Sequence changes in a nanobody against IscX

Target, the bacterial Fe-S assembly protein IscX: MTRPIPHPASRFSWDNETAIVRALEAAYPRVSRFNLTPEKLEEMIRSLPGFMNGSGPPDDDIFNRLIIQWIDLDEDDDDGRWDAGA

Starting nanobody (VHH): QVQLQESGGGLVQAGGSLRLSCAASGSTSSISITGWYRQAPGKQRELVAVIHRERTNYADSVKGRFTISRDNAKNTVYLQMDSLRPEDTAVYYCNAFTRVDGPSLYWGQGTQVTVSS

Modelled complex:
């Protein structure tokens, strides 16, 4: 399996929640944001291109903030994750 | 700086209904998304419903039974819970997300809902 030629990517870590959320949307555009455990979400984040592994999450509430910010992305308004009948 | 106060919890028989209220005060014009979460004993807190502008979304376990709505004149978000089941028993929390001074999530204190058989 050949890897595509990488383009330069921004580097980011736990201190840049906007970058994490943008990268999550790019990597997982069709994943349900409901019922993600903190453990699964951390695993997804640590696997993001450009994420700098080297420290743990800074606090216990970060995963709740990230989920809400991910739901609140502007491109979410029309991406098909919203319940059409709700 | 947003403060949230839940109300409307209580004891109800299965099949019954409750309406929870989440009253917001402070910098309420900065709120972009409001949600309801719940936490049953021994379980992780789970997202139940969210409202963003005119759009809503629900956990599969509550679709068709719960309705989130907003009254901007009262700065209050509601969770109408119909056809309640014993498994809906939990402490219900509202939260509000703002971006004005960076991403901030504010939580209420919670209101207990108990659904008896």
């Amino acid at each position: 399996m050949t890897r595509p030629i990488p383009h330069p990517a921004s580097r980011f870590s736990w201190d840049n929640e906007t970058a994490i959320v943008r990268a999550l949307e790019a990597a997982y555009p069709r994943v349900s944001r409901f019922n993600l455990t903190p453990e699964k979400l951390e695993e997804m984040i640590r696997s993001l291109p450009g994420f700098m592994n080297g420290s743990g999450p800074p606090d216990d509430d970060i995963f709740n903030r990230l989920i809400i910010q991910w739901i609140d992305l502007d491109e979410d308004d029309d991406d098909g994750r919203w319940d059409a009948g709700a | 700086q947003v403060q949230l106060q839940e109300s409307g919890g209580g004891l109800v028989q299965a099949g019954g209904s409750l309406r929870l209220s989440c009253a917001a005060s402070g910098s309420t014009s900065s709120i972009s998304i409001t949600g309801w979460y719940r936490q049953a004993p021994g379980k992780q807190r789970e997202l139940v419903a969210v409202i963003h502008r005119e759009r809503t979304n629900y956990a599969d376990s509550v679709k068709g039974r719960f309705t989130i709505s907003r009254d901007n004149a009262k700065n209050t978000v509601y969770l109408q819970m119909d056809s309640l089941r014993p498994e809906d028993t939990a402490v219900y929390y509202c939260n509000a997300f703002t971006r004005v001074d960076g991403p901030s999530l504010y939580w209420g204190q919670g209101t207990q809902v108990t659904v008896s058989s």

The site on IscX included a helical stretch from D61 to D72, with hydrophobic I68 and I71 among polar neighbours. Loops supplied F34, N35, the acidic run E75 to D78, W82 and D83. The nanobody's CDR3 lay along the helix, while CDR2 reached toward the loops. All structures and binding effects here were computed, and none was measured in a laboratory.

Numbering is sequential along each chain, with no antibody scheme applied. Each candidate was made from the parent sequence, the best design up to that point, and compared with it.

The first candidate was P103Y+L105N in CDR3. P103 had rested against target E17 and Q69, and L105 against target N64, R65 and I68. Predicted affinity fell sharply. The complex could not be modelled reliably, so the new contacts were unknown. Either a bulky ring replacing proline or a polar amide replacing leucine could have disturbed the fit along the helix.

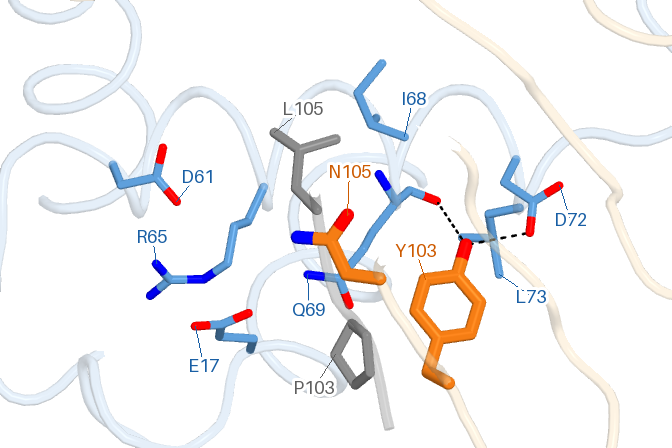
P103Y+L105N near target E17, R65, I68 and Q69, with old side chains gray, new ones orange and target residues blue. Each close-up shows one of several predicted models, with close polar atoms joined by dashes; the discussion ignores those that don't recur across predictions.

F97G removed a CDR3 ring that lay over target I68 and Q69. Computed binding went down steeply, again with no dependable placement of the nanobody. Glycine probably left the helix uncovered and made the loop more flexible.

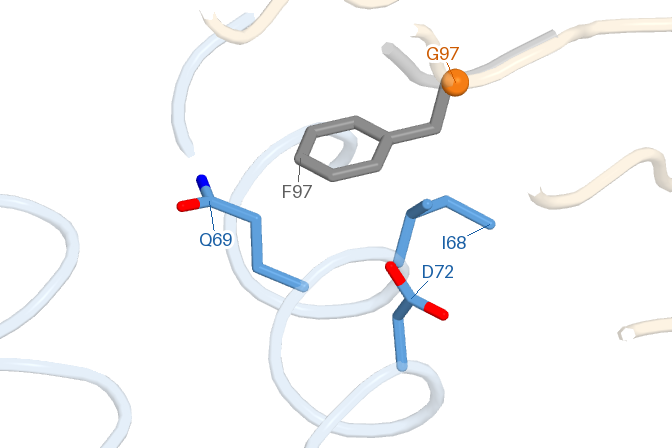
F97G laid onto the earlier design's pose, with target I68, Q69 and D72.

N57Q+N95Y changed CDR2 and CDR3 together. N57 had contacted target F34 and W82 and hydrogen-bonded to the target's R81 backbone, while N95 only grazed target I68. The candidate was predicted to bind better and became the parent sequence. Q57 kept the aromatic contacts without the hydrogen bond, and both Y95 and framework L47 now met I68. Fuller burial of that isoleucine may have helped, though neither change was tried alone.

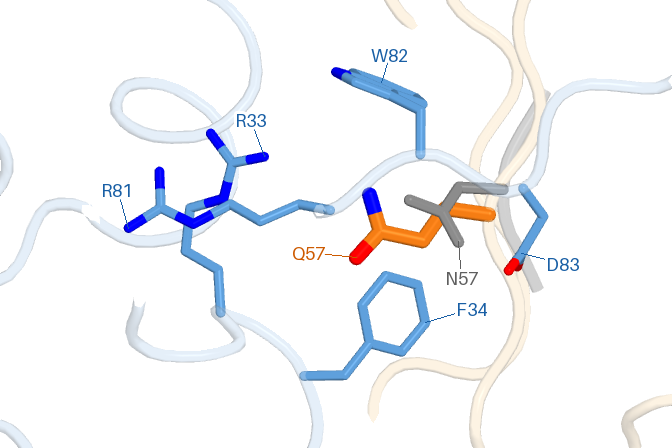
N57Q beside target F34, R81 and W82.

Q57G then removed the glutamine lying against target F34 and W82. Predicted affinity rose, and G57 was carried forward. Glycine itself made little contact, but binder Y58 reached target D83, and binder D60 formed a backbone hydrogen bond to target N35. Binder Y37 and L47 left target I68, and binder Q44 lost a hydrogen bond to target E39. Removing the side chain seemingly let this strand settle closer to the target's loops.

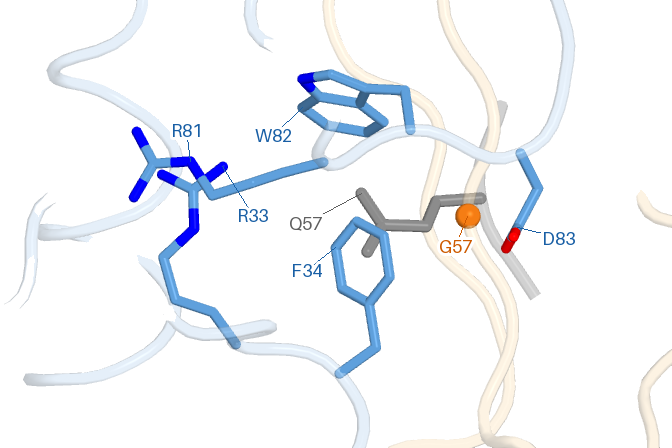
Q57G beside target F34, W82 and D83.

H52D replaced a CDR2 histidine that touched target D72, D74 and W82. Computed binding was about the same, and the parent sequence stayed. Aspartate kept only W82, while binder Y37 regained target I68. The contacts did not explain why an acid was tolerated near so many others.

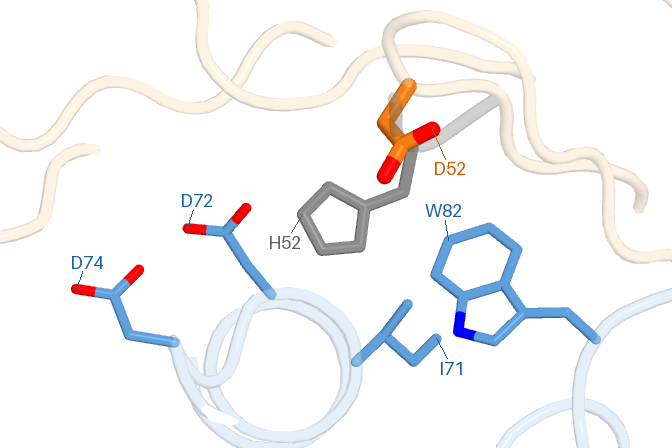
H52D among target D72, D74 and W82.

F97L exchanged the ring, by now against target I68, Q69 and D72, for a branched aliphatic group. Predicted affinity held steady, and the change was not kept. Leucine reached the same residues, suggesting that the position needed bulk but not necessarily an aromatic ring.

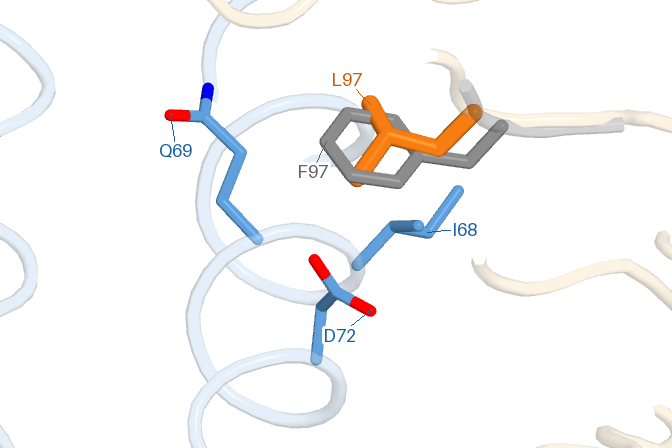
F97L against target I68, Q69 and D72.

In E54Q+Y95E, the original CDR2 glutamate had only brushed target A86, whereas Y95 had covered target I68. This candidate was predicted to bind far worse. Q54 had no lasting contact, E95 only skimmed target N64 and I68, and binder W107 lost its hydrogen bond to target D61. A charge beside hydrophobic I68, on an already acidic target, was the likelier cause, although the pairing left that unproven.

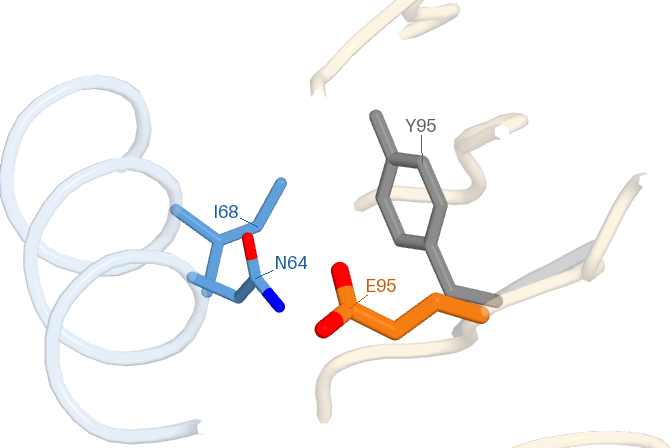
Y95E near target N64 and I68.

V50Y+L105I altered the CDR2 valine touching target F34 and W82 and the leucine spanning target N64, R65 and I68. Computed binding went down. Y50 contacted F34 and target I71 but not W82, and I105 no longer reached N64. Binder H52 and R55 also left W82, and binder T56 lost its backbone hydrogen bond with target D83. The larger ring may have pushed CDR2 away from that loop.

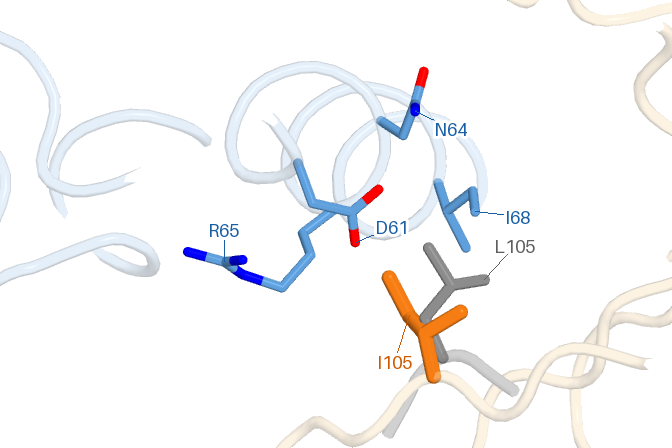
L105I beside target N64, R65 and I68.

H52Y+L105T replaced the histidine next to target D72, D74 and W82, along with the same helix-facing leucine. Predicted affinity decreased. Y52 retained only W82, T105 hardly reached target R65 and I68, and the bond from binder W107 to target D61 disappeared. Since H52D had shed the same contacts without penalty, the shorter, more polar residue at 105 was the stronger suspect.

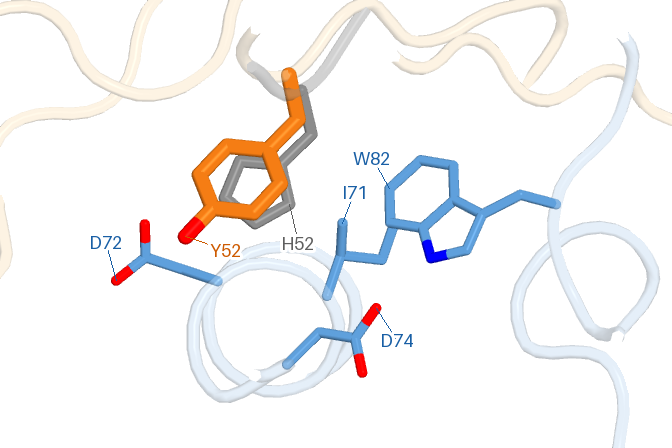
H52Y among target D72, D74 and W82.

I33V+H52K shortened a CDR1 isoleucine touching target I68, I71 and D72 and replaced the histidine by target D72, D74 and W82. Predicted affinity increased, and both changes entered the parent sequence. V33 kept I68 and D72, while K52 formed a salt bridge with D72 and a hydrogen bond to its backbone. A long, positive side chain plausibly suited this acidic end of the helix, though valine's share was unknown.

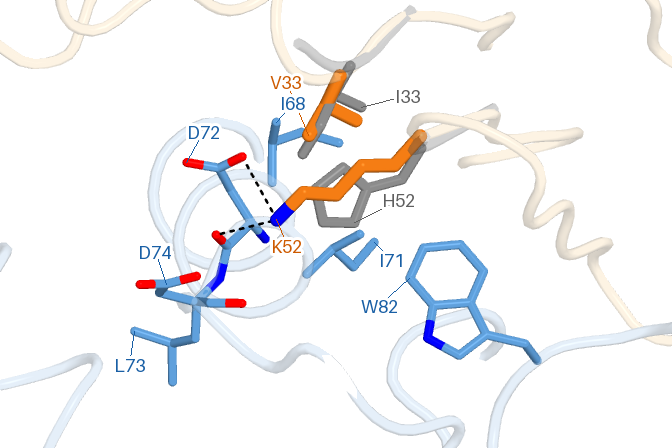
I33V+H52K around target I68, I71, D72 and W82.

T56Y+F97H changed a CDR2 threonine whose backbone bonded to that of target D83, and the ring over target I68, Q69 and D72. Computed binding hardly moved, so neither was adopted. Y56 preserved the backbone bond, which needs no particular side chain. H97 still covered I68 and hydrogen-bonded to D72, while binder K52 shifted toward target I71 and D77.

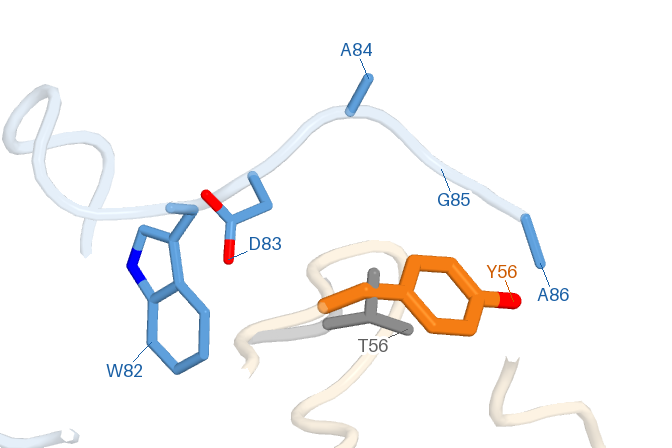
T56Y beside target W82 through A86.

R53E reversed the charge of a CDR2 arginine paired with target D76. The candidate was predicted to bind about as well as the parent sequence, which was retained. The salt bridge was gone and E53 sat near the like charge of target E75. This pairing probably contributed little, as is common for salt bridges exposed to water.

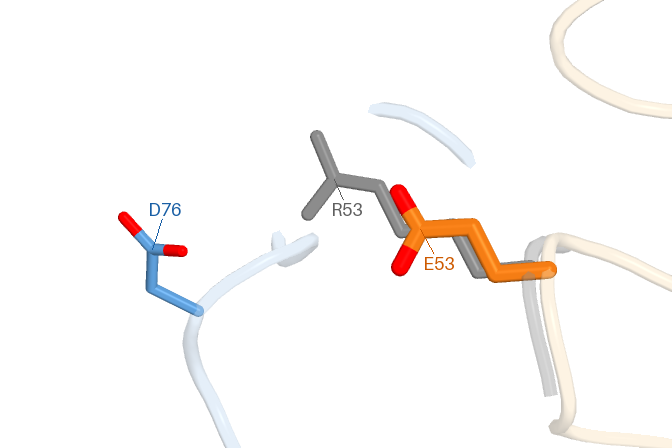
R53E near target D76.

G57E+Y95N replaced the glycine lightly touching target F34, W82 and D83 and the tyrosine on target I68. Predicted affinity fell. E57 gained a salt bridge with target R33 and lay against F34 and W82, but binder D60 lost target N35, and N95 scarcely met I68. Restoring a side chain at 57 may have undone the close approach that glycine allowed.

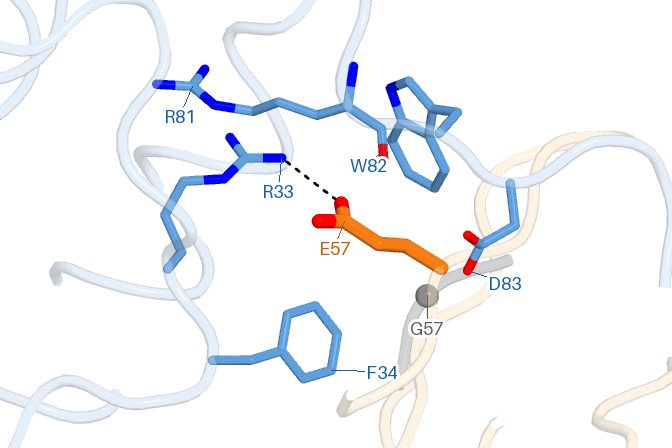
G57E beside target R33, F34 and W82.

R99Y replaced the CDR3 arginine that formed a salt bridge with target D72. Computed binding went down. Tyrosine made only glancing contact with target Q69 and D72, and binder L105 slipped off target I68. Unlike the charge at 53, this one appeared to matter, perhaps by holding CDR3 against the helix.

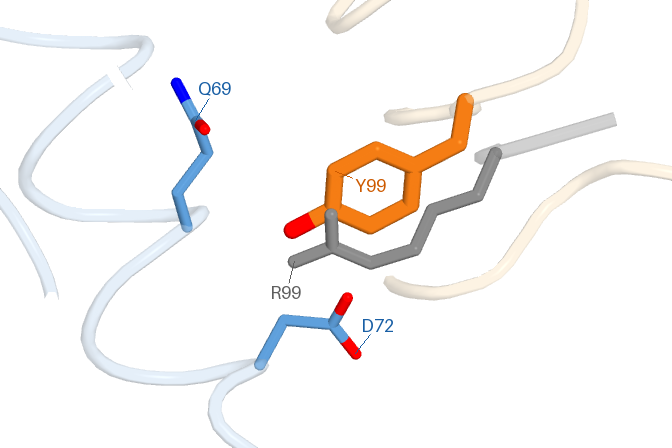
R99Y near target Q69 and D72.

Y95V shrank the side chain resting on target I68. Predicted affinity was essentially unchanged, and tyrosine stayed. Valine made no persistent contact, and binder R53 switched from target D76 to D74. The tyrosine's contact therefore looked dispensable, which suggested that Y95E, if responsible for the earlier drop, had acted through its charge.

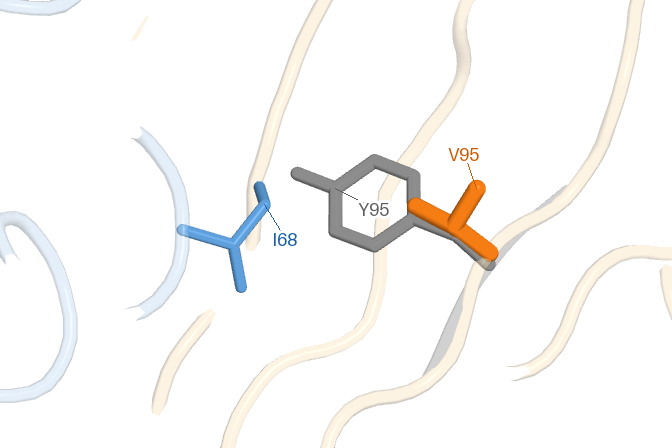
Y95V near target I68.

S32D+V33Q changed neighbours in CDR1, where serine had hydrogen-bonded to target D72 and valine had touched target I68 and D72. Computed binding stayed level, and the pair was not kept. D32 made only faint contact with D72, while Q33 bonded to the I68 backbone and met target I71. The gains may have offset the losses.

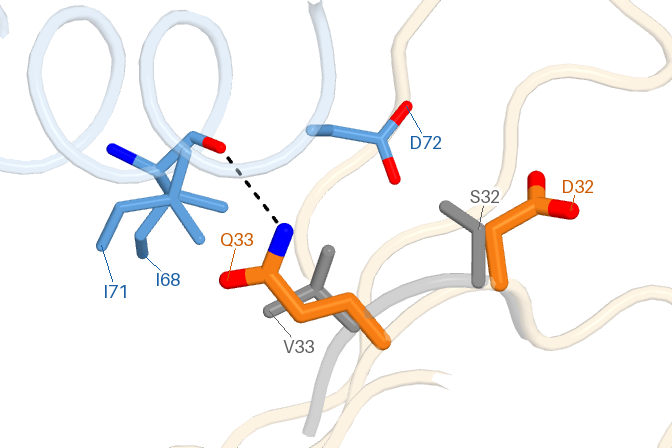
S32D+V33Q beside target I68, I71 and D72.

G57E+P103G replaced the glycine near target F34, W82 and D83 and the proline on target Q69. Predicted affinity decreased greatly. E57 again paired with target R33, while G103 had no stable contact. Elsewhere, binder Y37, Q44 and V50 lost target N64, P38 and W82, respectively. Extra bulk at 57 and a looser CDR3 may together have shifted the whole nanobody.

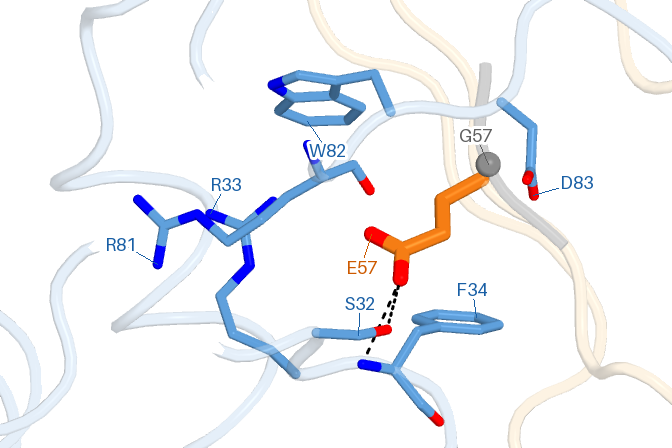
G57E with target R33, F34, W82 and D83.

K52S shortened the lysine that engaged both the side chain and backbone of target D72. The candidate was predicted to bind worse. Serine lost those interactions and touched target E75 instead. This single change supported the inference that lysine's reach and charge were useful here.

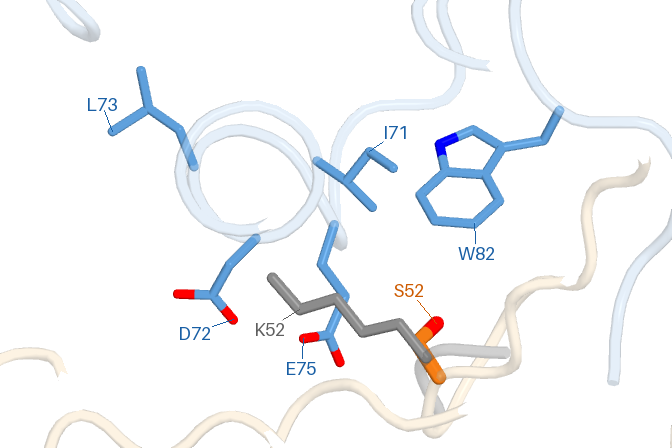
K52S near target D72 and E75.

T56P+G57S changed the threonine backbone-bonded to target D83 and the glycine close to target F34, W82 and D83. Computed binding went down. P56 made no sustained contact and S57 lay against F34, while binder Y58 lost D83 and binder D60 lost target N35. Proline has no backbone NH to donate and serine adds bulk, so either could have displaced the strand.

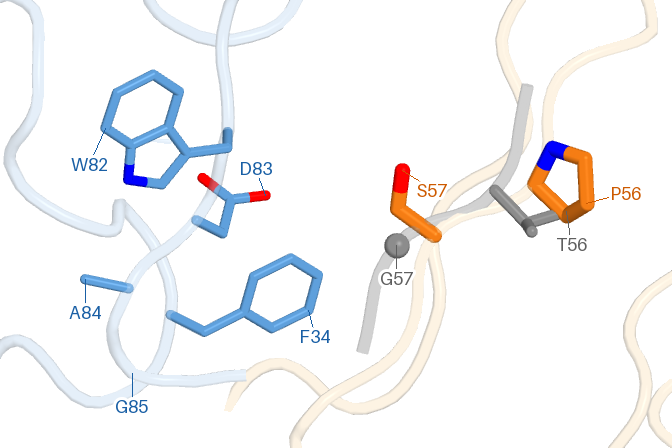
T56P+G57S beside target F34, W82 and D83.

The best design overall was I33V+H52K+N57G+N95Y relative to the start. It was predicted to bind far better than the starting nanobody, and its interface was modelled with confidence.

Final sequence: QVQLQESGGGLVQAGGSLRLSCAASGSTSSISVTGWYRQAPGKQRELVAVIKRERTGYADSVKGRFTISRDNAKNTVYLQMDSLRPEDTAVYYCYAFTRVDGPSLYWGQGTQVTVSS

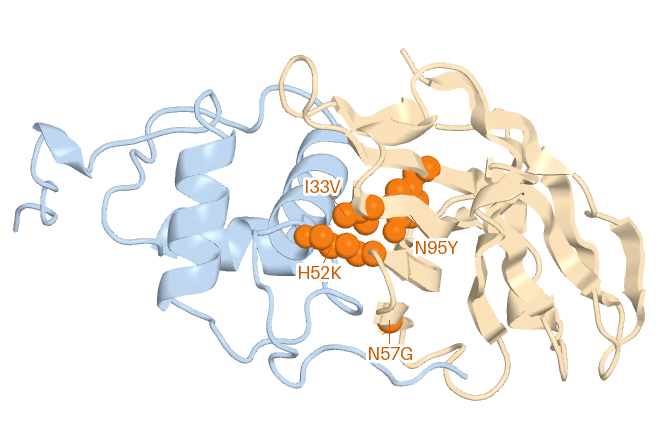
The whole final complex, with the target pale blue, the nanobody pale orange and side chains that differ from the start as orange spheres.

Along the target helix, the predictions favored covering I68 and its neighbours with a substantial side chain at binder position 97. Phenylalanine and leucine both served, as did histidine in a paired change, but glycine did not. They also favored retaining binder P103 and L105, although those were only ever changed alongside other residues. Binder position 95 accepted tyrosine or valine, while glutamate there looked risky.

At target D72, the predictions favored long, positive side chains from binder K52 and R99, whereas the charge at binder 53 mattered little. Against the target loops bearing F34, N35, W82 and D83, they favored glycine at binder 57 and, less certainly, a compact residue at 50 and no proline at 56. The changes to avoid were those that uncovered the helix, removed a positive partner of D72, or disrupted the backbone hydrogen bonds to N35 and D83.